User: How can a nanobody grip a helical surface where a few hydrophobic side chains lie among many charges? The target is a UVR domain-containing protein from Halobacteriales.

Target: MARDYPKEAPAGVPPEDRERARELQHELVVLKARLESATFDQQEAYRRAIRDRREELRSLVETDT

Starting nanobody: QVQLVESGGGLVQPGGSLRLSCAASGSTSGILLVGWYRQAPGEQRESVASMTGSGRTSYADSVKGRFTISRDNAKNTVALQMNSLKPEDTAVYYCHAFALVGIGWDDYWGQGTQVTVSS

Backbone model:
């Protein structure tokens, strides 16, 4: 149990999107850890990857707005 | 929201030193990376120094050995000690944070502080 990620989808995610939301949350945990160990040249790429997953995750939560 | 406020810029002669400081406020518990960027007229903004949440530092080759990034977690401040300054270090320096705030992960920037190295 070396990693920590959510076992439940965020509130407000429709049932059909819950598996994708959990995948994105898991990927975010991994990417944040990689940013911690990233070389200077890798940091921008990891920031972009984190931002992209967060944007997708946010879009799943706010589909009714 | 993360708010970043820089201070410490100014005019200095070649070979001189300056210490920039950046105060971070707001939702600072979500910060994954802090650092400094600079932009000279007509050039793209470039990364100068960074520090991860664990405190690991990285520097651009052009400033290694001359610039040192440090932080004070109790005061939520990040500093850039700039020694042996050269005219080519002339630029607007921006404090940077990459953080989770409300609507997502994003890059946050201060207003910038001018550093001019000229005789």
């Amino acid at each position: 149990m070396a990693r920590d990620y959510p076992k439940e989808a965020p509130a407000g995610v429709p049932p059909e999107d819950r598996e994708r939301a959990r995948e994105l949350q898991h990927e975010l945990v991994v990417l944040k850890a990689r940013l911690e160990s990233a070389t200077f040249d890798q940091q921008e790429a990891y920031r972009r990857a984190i931002r992209d997953r967060r944007e997708e995750l946010r879009s799943l939560v706010e589909t009714d707005t | 929201q993360v708010q970043l406020v820089e201070s410490g810029g100014g005019l200095v002669q070649p070979g001189g030193s300056l210490r920039l400081s950046c105060a971070a406020s707001g939702s600072t518990s979500g910060i994954l990376l802090v650092g400094w960027y600079r932009q000279a007229p007509g050039e793209q903004r470039e990364s100068v120094a960074s520090m991860t949440g664990s405190g690991r530092t990285s520097y651009a080759d052009s400033v290694k050995g001359r610039f040192t990034i440090s932080r004070d977690n109790a005061k939520n401040t990040v500093a850039l000690q700039m020694n042996s300054l050269k005219p080519e270090d002339t630029a607007v320096y921006y404090c940077h944070a990459f953080a989770l705030v409300g609507i997502g992960w994003d890059d946050y920037w201060g207003q910038g502080t001018q550093v001019t190295v000229s005789s």

Advisor: It needs to cover the target's Leu35, Phe40 and Ile50 while offering polar partners to Glu36 and several arginines. Numbering runs sequentially along each chain, without an antibody scheme. All structures and outcomes here are computed predictions about the interface, not measurements.

User: What does Leu33→Pro + Gly102→Tyr do? In CDR1, Leu33 rests against target Gln43, while Gly102 in CDR3 has no lasting contact.

Advisor: It is predicted to destabilize the complex. No reliable binding geometry emerges, perhaps because proline distorts CDR1.

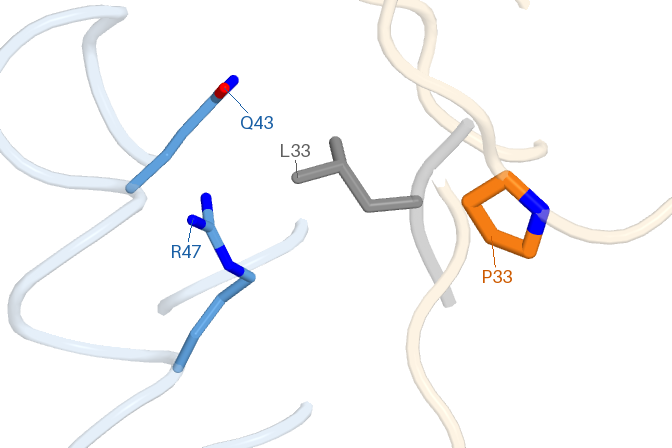
Leu33→Pro near target Gln43 and Arg47, with old side chains gray, new ones orange and target residues blue. The close-ups each come from a single predicted structure, whose polar contacts are dashed; the discussion ignores those that don't recur across predictions.

User: And Ser54→Arg + Asp106→Gln? Ser54 in CDR2 hydrogen-bonds to target Glu36, and Asp106 in CDR3 grazes target Arg51.

Advisor: Predicted stability falls, and the nanobody's placement is uncertain. Despite its complementary charge, arginine may be too long here.

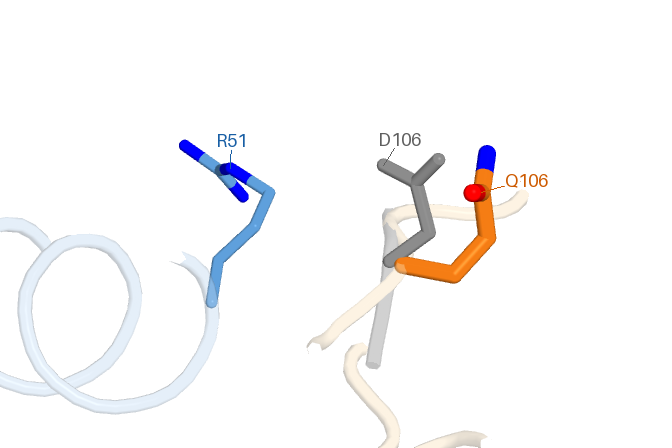
Asp106→Gln beside target Arg51.

User: What about Ser58→Trp + Asp106→Thr? Ser58 in CDR2 lies against target Phe40.

Advisor: This variant is expected to destabilize the complex. Its contacts are unresolved, but tryptophan could crowd that ring.

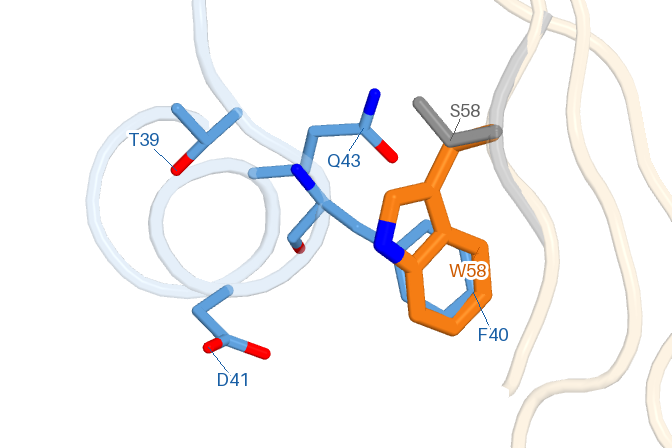
Ser58→Trp near target Phe40 and Gln43.

User: Consider Ser50→Ala + Thr52→Leu + Gly53→Lys + Gly102→Glu. In CDR2, Ser50 hydrogen-bonds to target Gln43 and Thr52 to target Glu36, which Gly53 brushes.

Advisor: The modelled complex is destabilized, with no dependable arrangement. Removing hydrogen-bonding hydroxyls is one plausible cause.

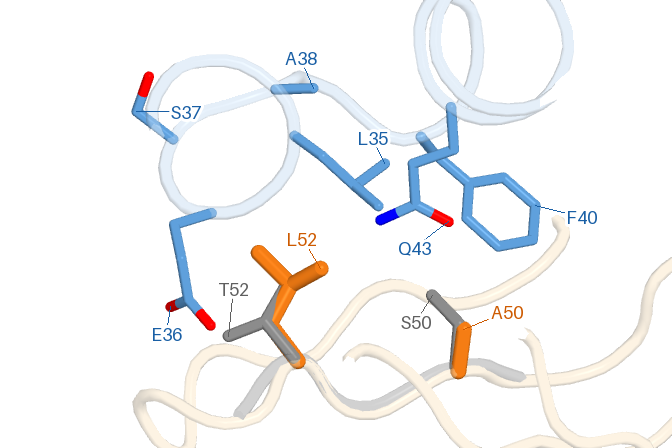
Thr52→Leu + Ser50→Ala near target Glu36, Phe40 and Gln43.

User: And Leu32→Ile + Thr52→Leu + Ser58→Asp + Gly104→Pro? Leu32 in CDR1 meets target Lys32 and Leu35, while Gly104 in CDR3 skims target Arg54.

Advisor: Destabilization is predicted, without a clear binding mode. Leucine cannot replace Thr52's hydrogen bond, and proline may constrain CDR3, but neither effect is isolated.

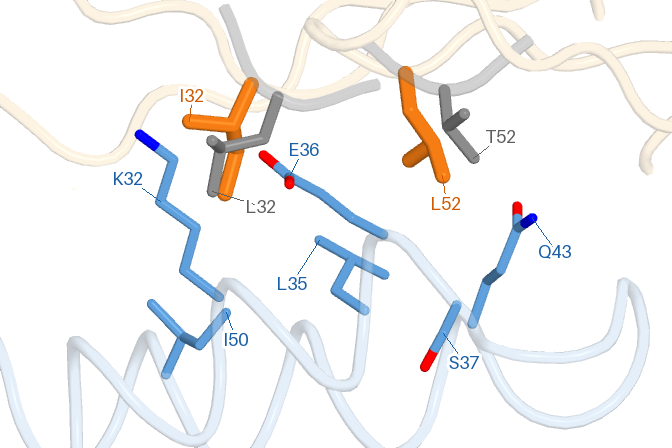
Leu32→Ile + Thr52→Leu near target Lys32, Leu35 and Glu36.

User: How about Ser50→Pro + Leu100→Phe + Gly104→Ala + Asp106→Phe? Ser50 also touches target Phe40; Leu100 in CDR3 has no regular partner.

Advisor: Together they lower computed stability and leave the docking uncertain. Proline may disturb the strand carrying position 50.

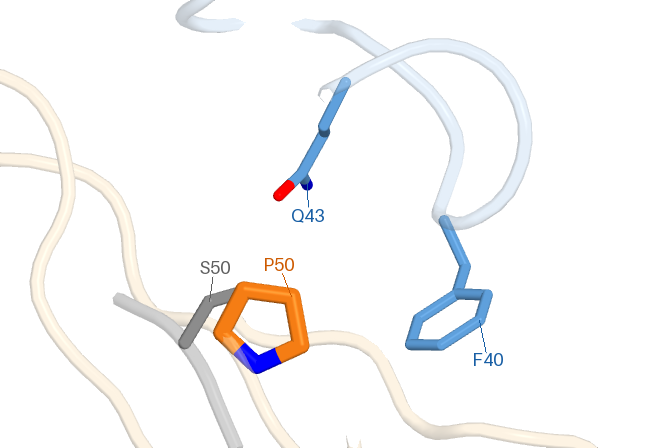
Ser50→Pro beside target Phe40 and Gln43.

User: What of Leu100→Ile + Gly104→Ser, where the old residues hardly reach the target?

Advisor: The pair is predicted to destabilize the complex. No trustworthy placement results, and the old contacts do not explain why.

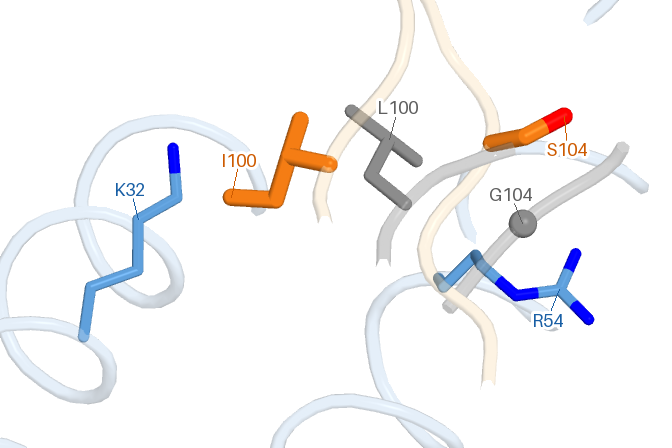
Leu100→Ile + Gly104→Ser near target Lys32 and Arg54.

User: And Gly53→Tyr + Phe98→Tyr? Phe98 in CDR3 nestles against target Leu35, Arg47 and Ile50.

Advisor: The prediction is a less stable complex of uncertain geometry. A hydroxyl may suit that largely nonpolar patch poorly. The starting nanobody remains the current lead.

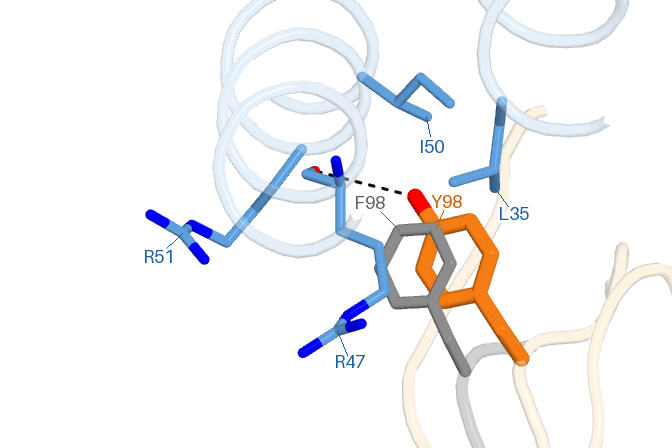
Phe98→Tyr among target Leu35, Arg47 and Ile50.

User: What about Gly53→Ser + Tyr59→Arg? These CDR2 residues only brush target Glu36 and Phe40, respectively.

Advisor: This variant is predicted to stabilize the complex and becomes the current lead. Ser53 hydrogen-bonds to target Glu36, a plausible contribution, while Arg59 stays peripheral. Elsewhere, Leu33, Ala60 and Leu100 gain contacts with the target as His96 and Trp105 lose some, so the cause is uncertain.

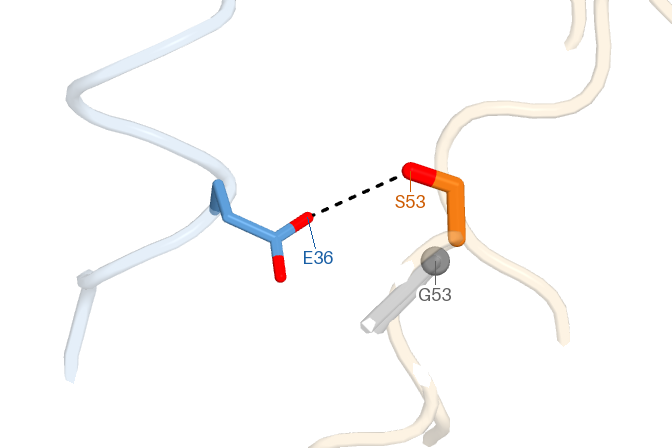
Gly53→Ser beside target Glu36.

User: From there, what does Thr28→Val + Ser53→Lys + Gly104→Thr + Trp105→Tyr do? Thr28 in CDR1 has no steady partner. Gly104 now makes backbone hydrogen bonds with target Arg54 and Arg58, and Trp105 grazes that Arg54.

Advisor: Computed stability rises, making this the current lead. Tyr105 hydrogen-bonds to target Lys32 and lies against target Lys32, Ile50 and Arg54. Lys53 holds target Glu36 through a backbone hydrogen bond. Thr104 makes only glancing contacts, but Ile103 gains a backbone bond with target Arg54. Tyrosine's ring and hydroxyl may suit this mixed surface, though the changes cannot be separated.

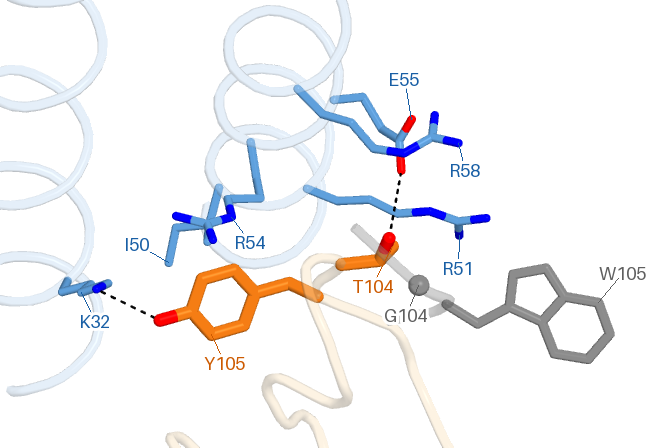
Trp105→Tyr + Gly104→Thr near target Lys32, Ile50, Arg54 and Arg58.

User: And Leu32→Trp + Arg56→Thr + Arg59→Phe + Phe98→Tyr? Leu32 now also touches target Ile50, and Arg56 in CDR2 hydrogen-bonds to the backbone of target Ala38.

Advisor: These are predicted to destabilize the complex greatly, leaving no credible placement. Trp32 and Tyr98 may overcrowd the hydrophobic patch.

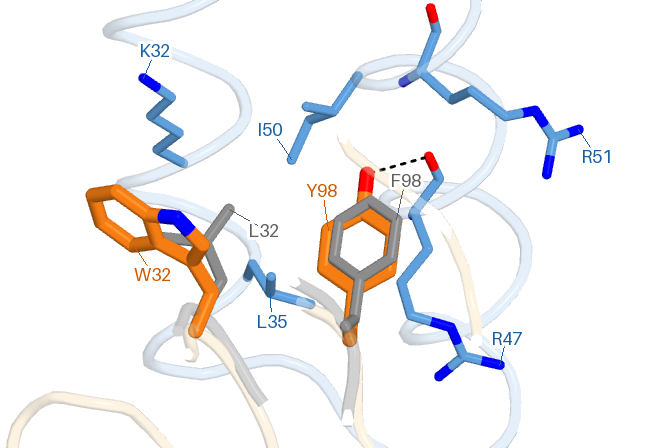
Phe98→Tyr + Leu32→Trp near target Leu35, Arg47 and Ile50.

User: What about Tyr105→Phe + Asp107→Asn? Tyr105 bonds to target Lys32, and Asp107 in CDR3 forms a salt bridge with target Arg47.

Advisor: Predicted stability drops sharply, and the interface is unresolved. Both shapes are nearly preserved, which suggests that the hydroxyl, the charge or both matter.

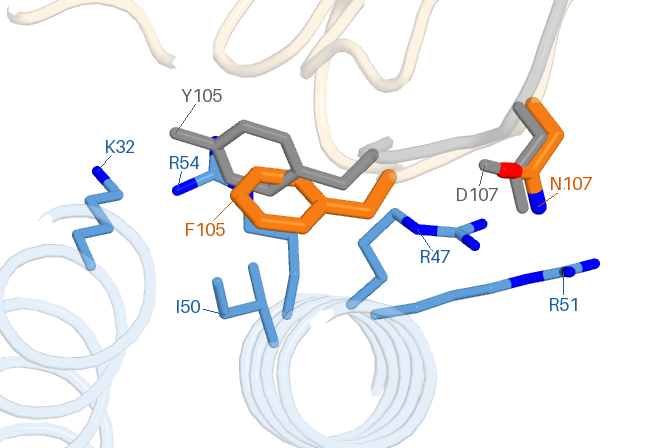
Tyr105→Phe + Asp107→Asn near target Lys32, Arg47 and Arg51.

User: Consider Leu32→Val + Lys53→Asn + Arg56→Trp + Ile103→Asp. All the old residues contact the target, with Ile103 leaning on its Arg58.

Advisor: The modelled complex is strongly destabilized and lacks a reliable arrangement. Valine may fall short of the hydrophobic patch, or tryptophan may fit CDR2 poorly.

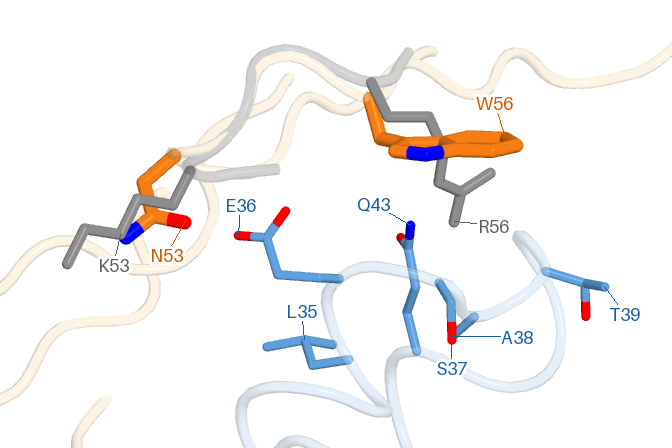
Arg56→Trp + Lys53→Asn near target Glu36, Ser37 and Ala38.

User: And Arg59→Met + Phe98→Tyr? Arg59 skims target Phe40, while Phe98 presses against target Arg47 and Ile50.

Advisor: A large destabilization is predicted. Met59 remains peripheral, and Tyr98 keeps the ring contacts while adding hydrogen bonds to the backbone of target Arg47 and Arg51, so contacts alone do not explain it. Burying the hydroxyl may cost more than those bonds repay. Every variant containing Tyr98 fares worse, although none tests it alone.

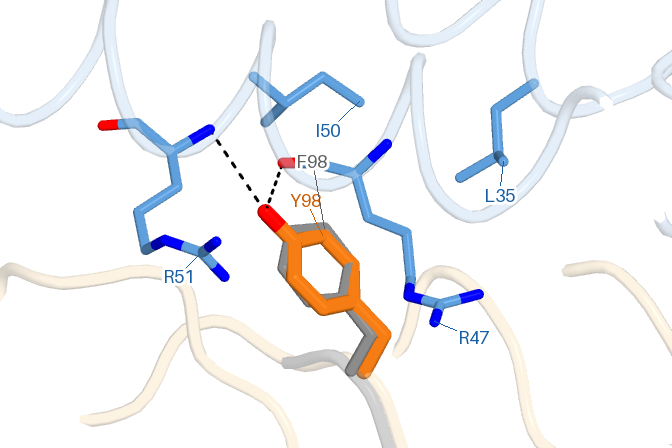
Phe98→Tyr beside target Arg47, Ile50 and Arg51.

User: How about Lys53→Ser + Ser54→Thr + Arg56→Asn + Asp106→Glu? The old CDR2 residues bond to target Glu36 and Ala38, and Asp106 now forms a salt bridge with target Arg51.

Advisor: Predicted stability is essentially unchanged, so the current lead stays. Ser53, Thr54 and Asn56 all hydrogen-bond to target Glu36, Asn56 to its backbone, while Glu106 loses the salt bridge. Gains and losses may cancel.

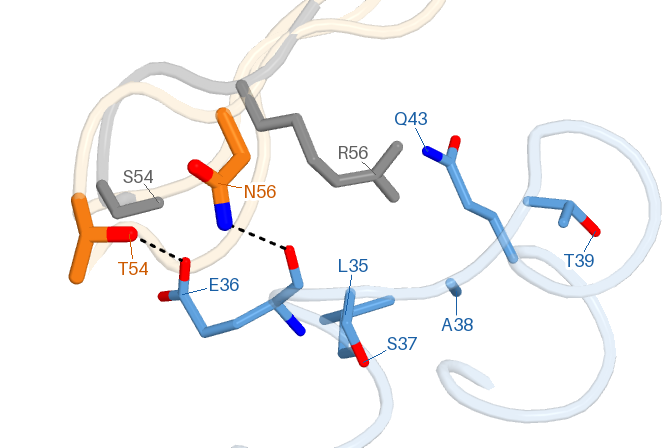
Arg56→Asn + Ser54→Thr near target Glu36 and Ala38.

User: What does Ser54→Asn + Ile103→Ser do? Ser54 bonds to target Glu36; Ile103 engages target Arg54 and Arg58.

Advisor: It is predicted to stabilize the complex and becomes the current lead. Asn54 keeps the hydrogen bonds and sits more snugly against target Glu36. Ser103 retains the backbone bond with target Arg54 but gives up the contact with target Arg58. A closer CDR2 fit or less exposed hydrophobic surface could be responsible.

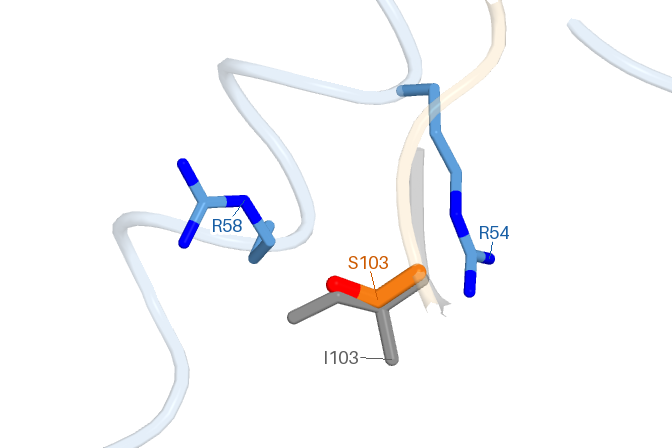
Ile103→Ser near target Arg54 and Arg58.

User: And Tyr105→Trp + Asp106→His, where the old residues bond to target Lys32 and Arg51, respectively?

Advisor: The computed complex is less stable. Trp105 spreads across target Lys32, Ile50, Arg51 and Arg54 without the hydrogen bond, and His106 finds no lasting partner. Extra packing apparently fails to replace the polar interactions.

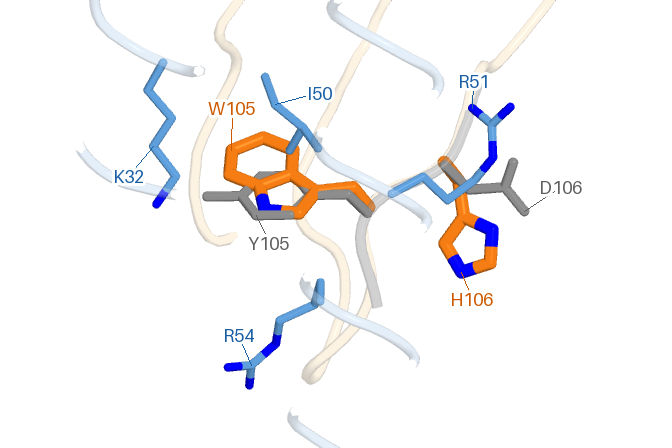
Tyr105→Trp + Asp106→His near target Lys32, Ile50, Arg51 and Arg54.

User: Which design is best overall?

Advisor: The one carrying Thr28→Val + Gly53→Lys + Ser54→Asn + Tyr59→Arg + Ile103→Ser + Gly104→Thr + Trp105→Tyr. It is predicted to form a far more stable complex than the starting nanobody, with moderate confidence in the interface.

Final sequence: QVQLVESGGGLVQPGGSLRLSCAASGSVSGILLVGWYRQAPGEQRESVASMTKNGRTSRADSVKGRFTISRDNAKNTVALQMNSLKPEDTAVYYCHAFALVGSTYDDYWGQGTQVTVSS

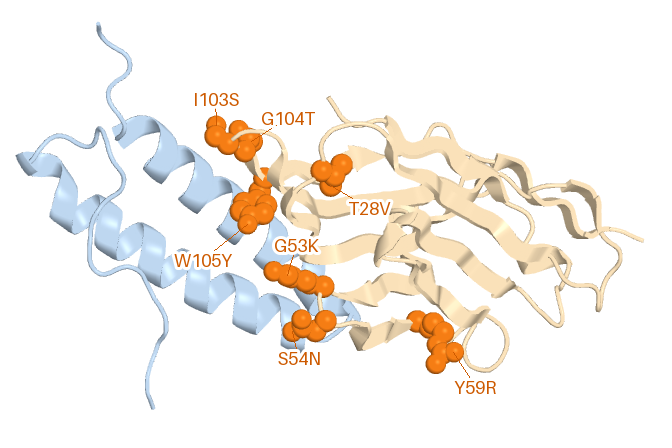
The final complex, with the target pale blue, the binder pale orange and side chains that differ from the start as orange spheres.

User: What does this target want from a binder?

Advisor: The predictions favor compact hydrogen-bonding side chains, Thr52 and Asn54, around target Glu36, and small serines at 47, 50 and 58 against target Phe40. Hydrophobic Leu32 and Phe98 cover the patch formed by target Leu35 and Ile50, while Tyr105 adds a ring and a hydrogen bond to target Lys32. Acidic Asp106 and Asp107 pair with target Arg51, and Asp107 and framework Tyr37 hold target Arg47. At binder position 103, a small residue suffices for the backbone bond.

They disfavor proline at binder positions 33, 50 and 104, tryptophan at 32, 56 and 58, tyrosine at 98, and stripping hydroxyls or charge from 50, 52, 105 and 107. Because every variant combines changes, each preference remains an inference.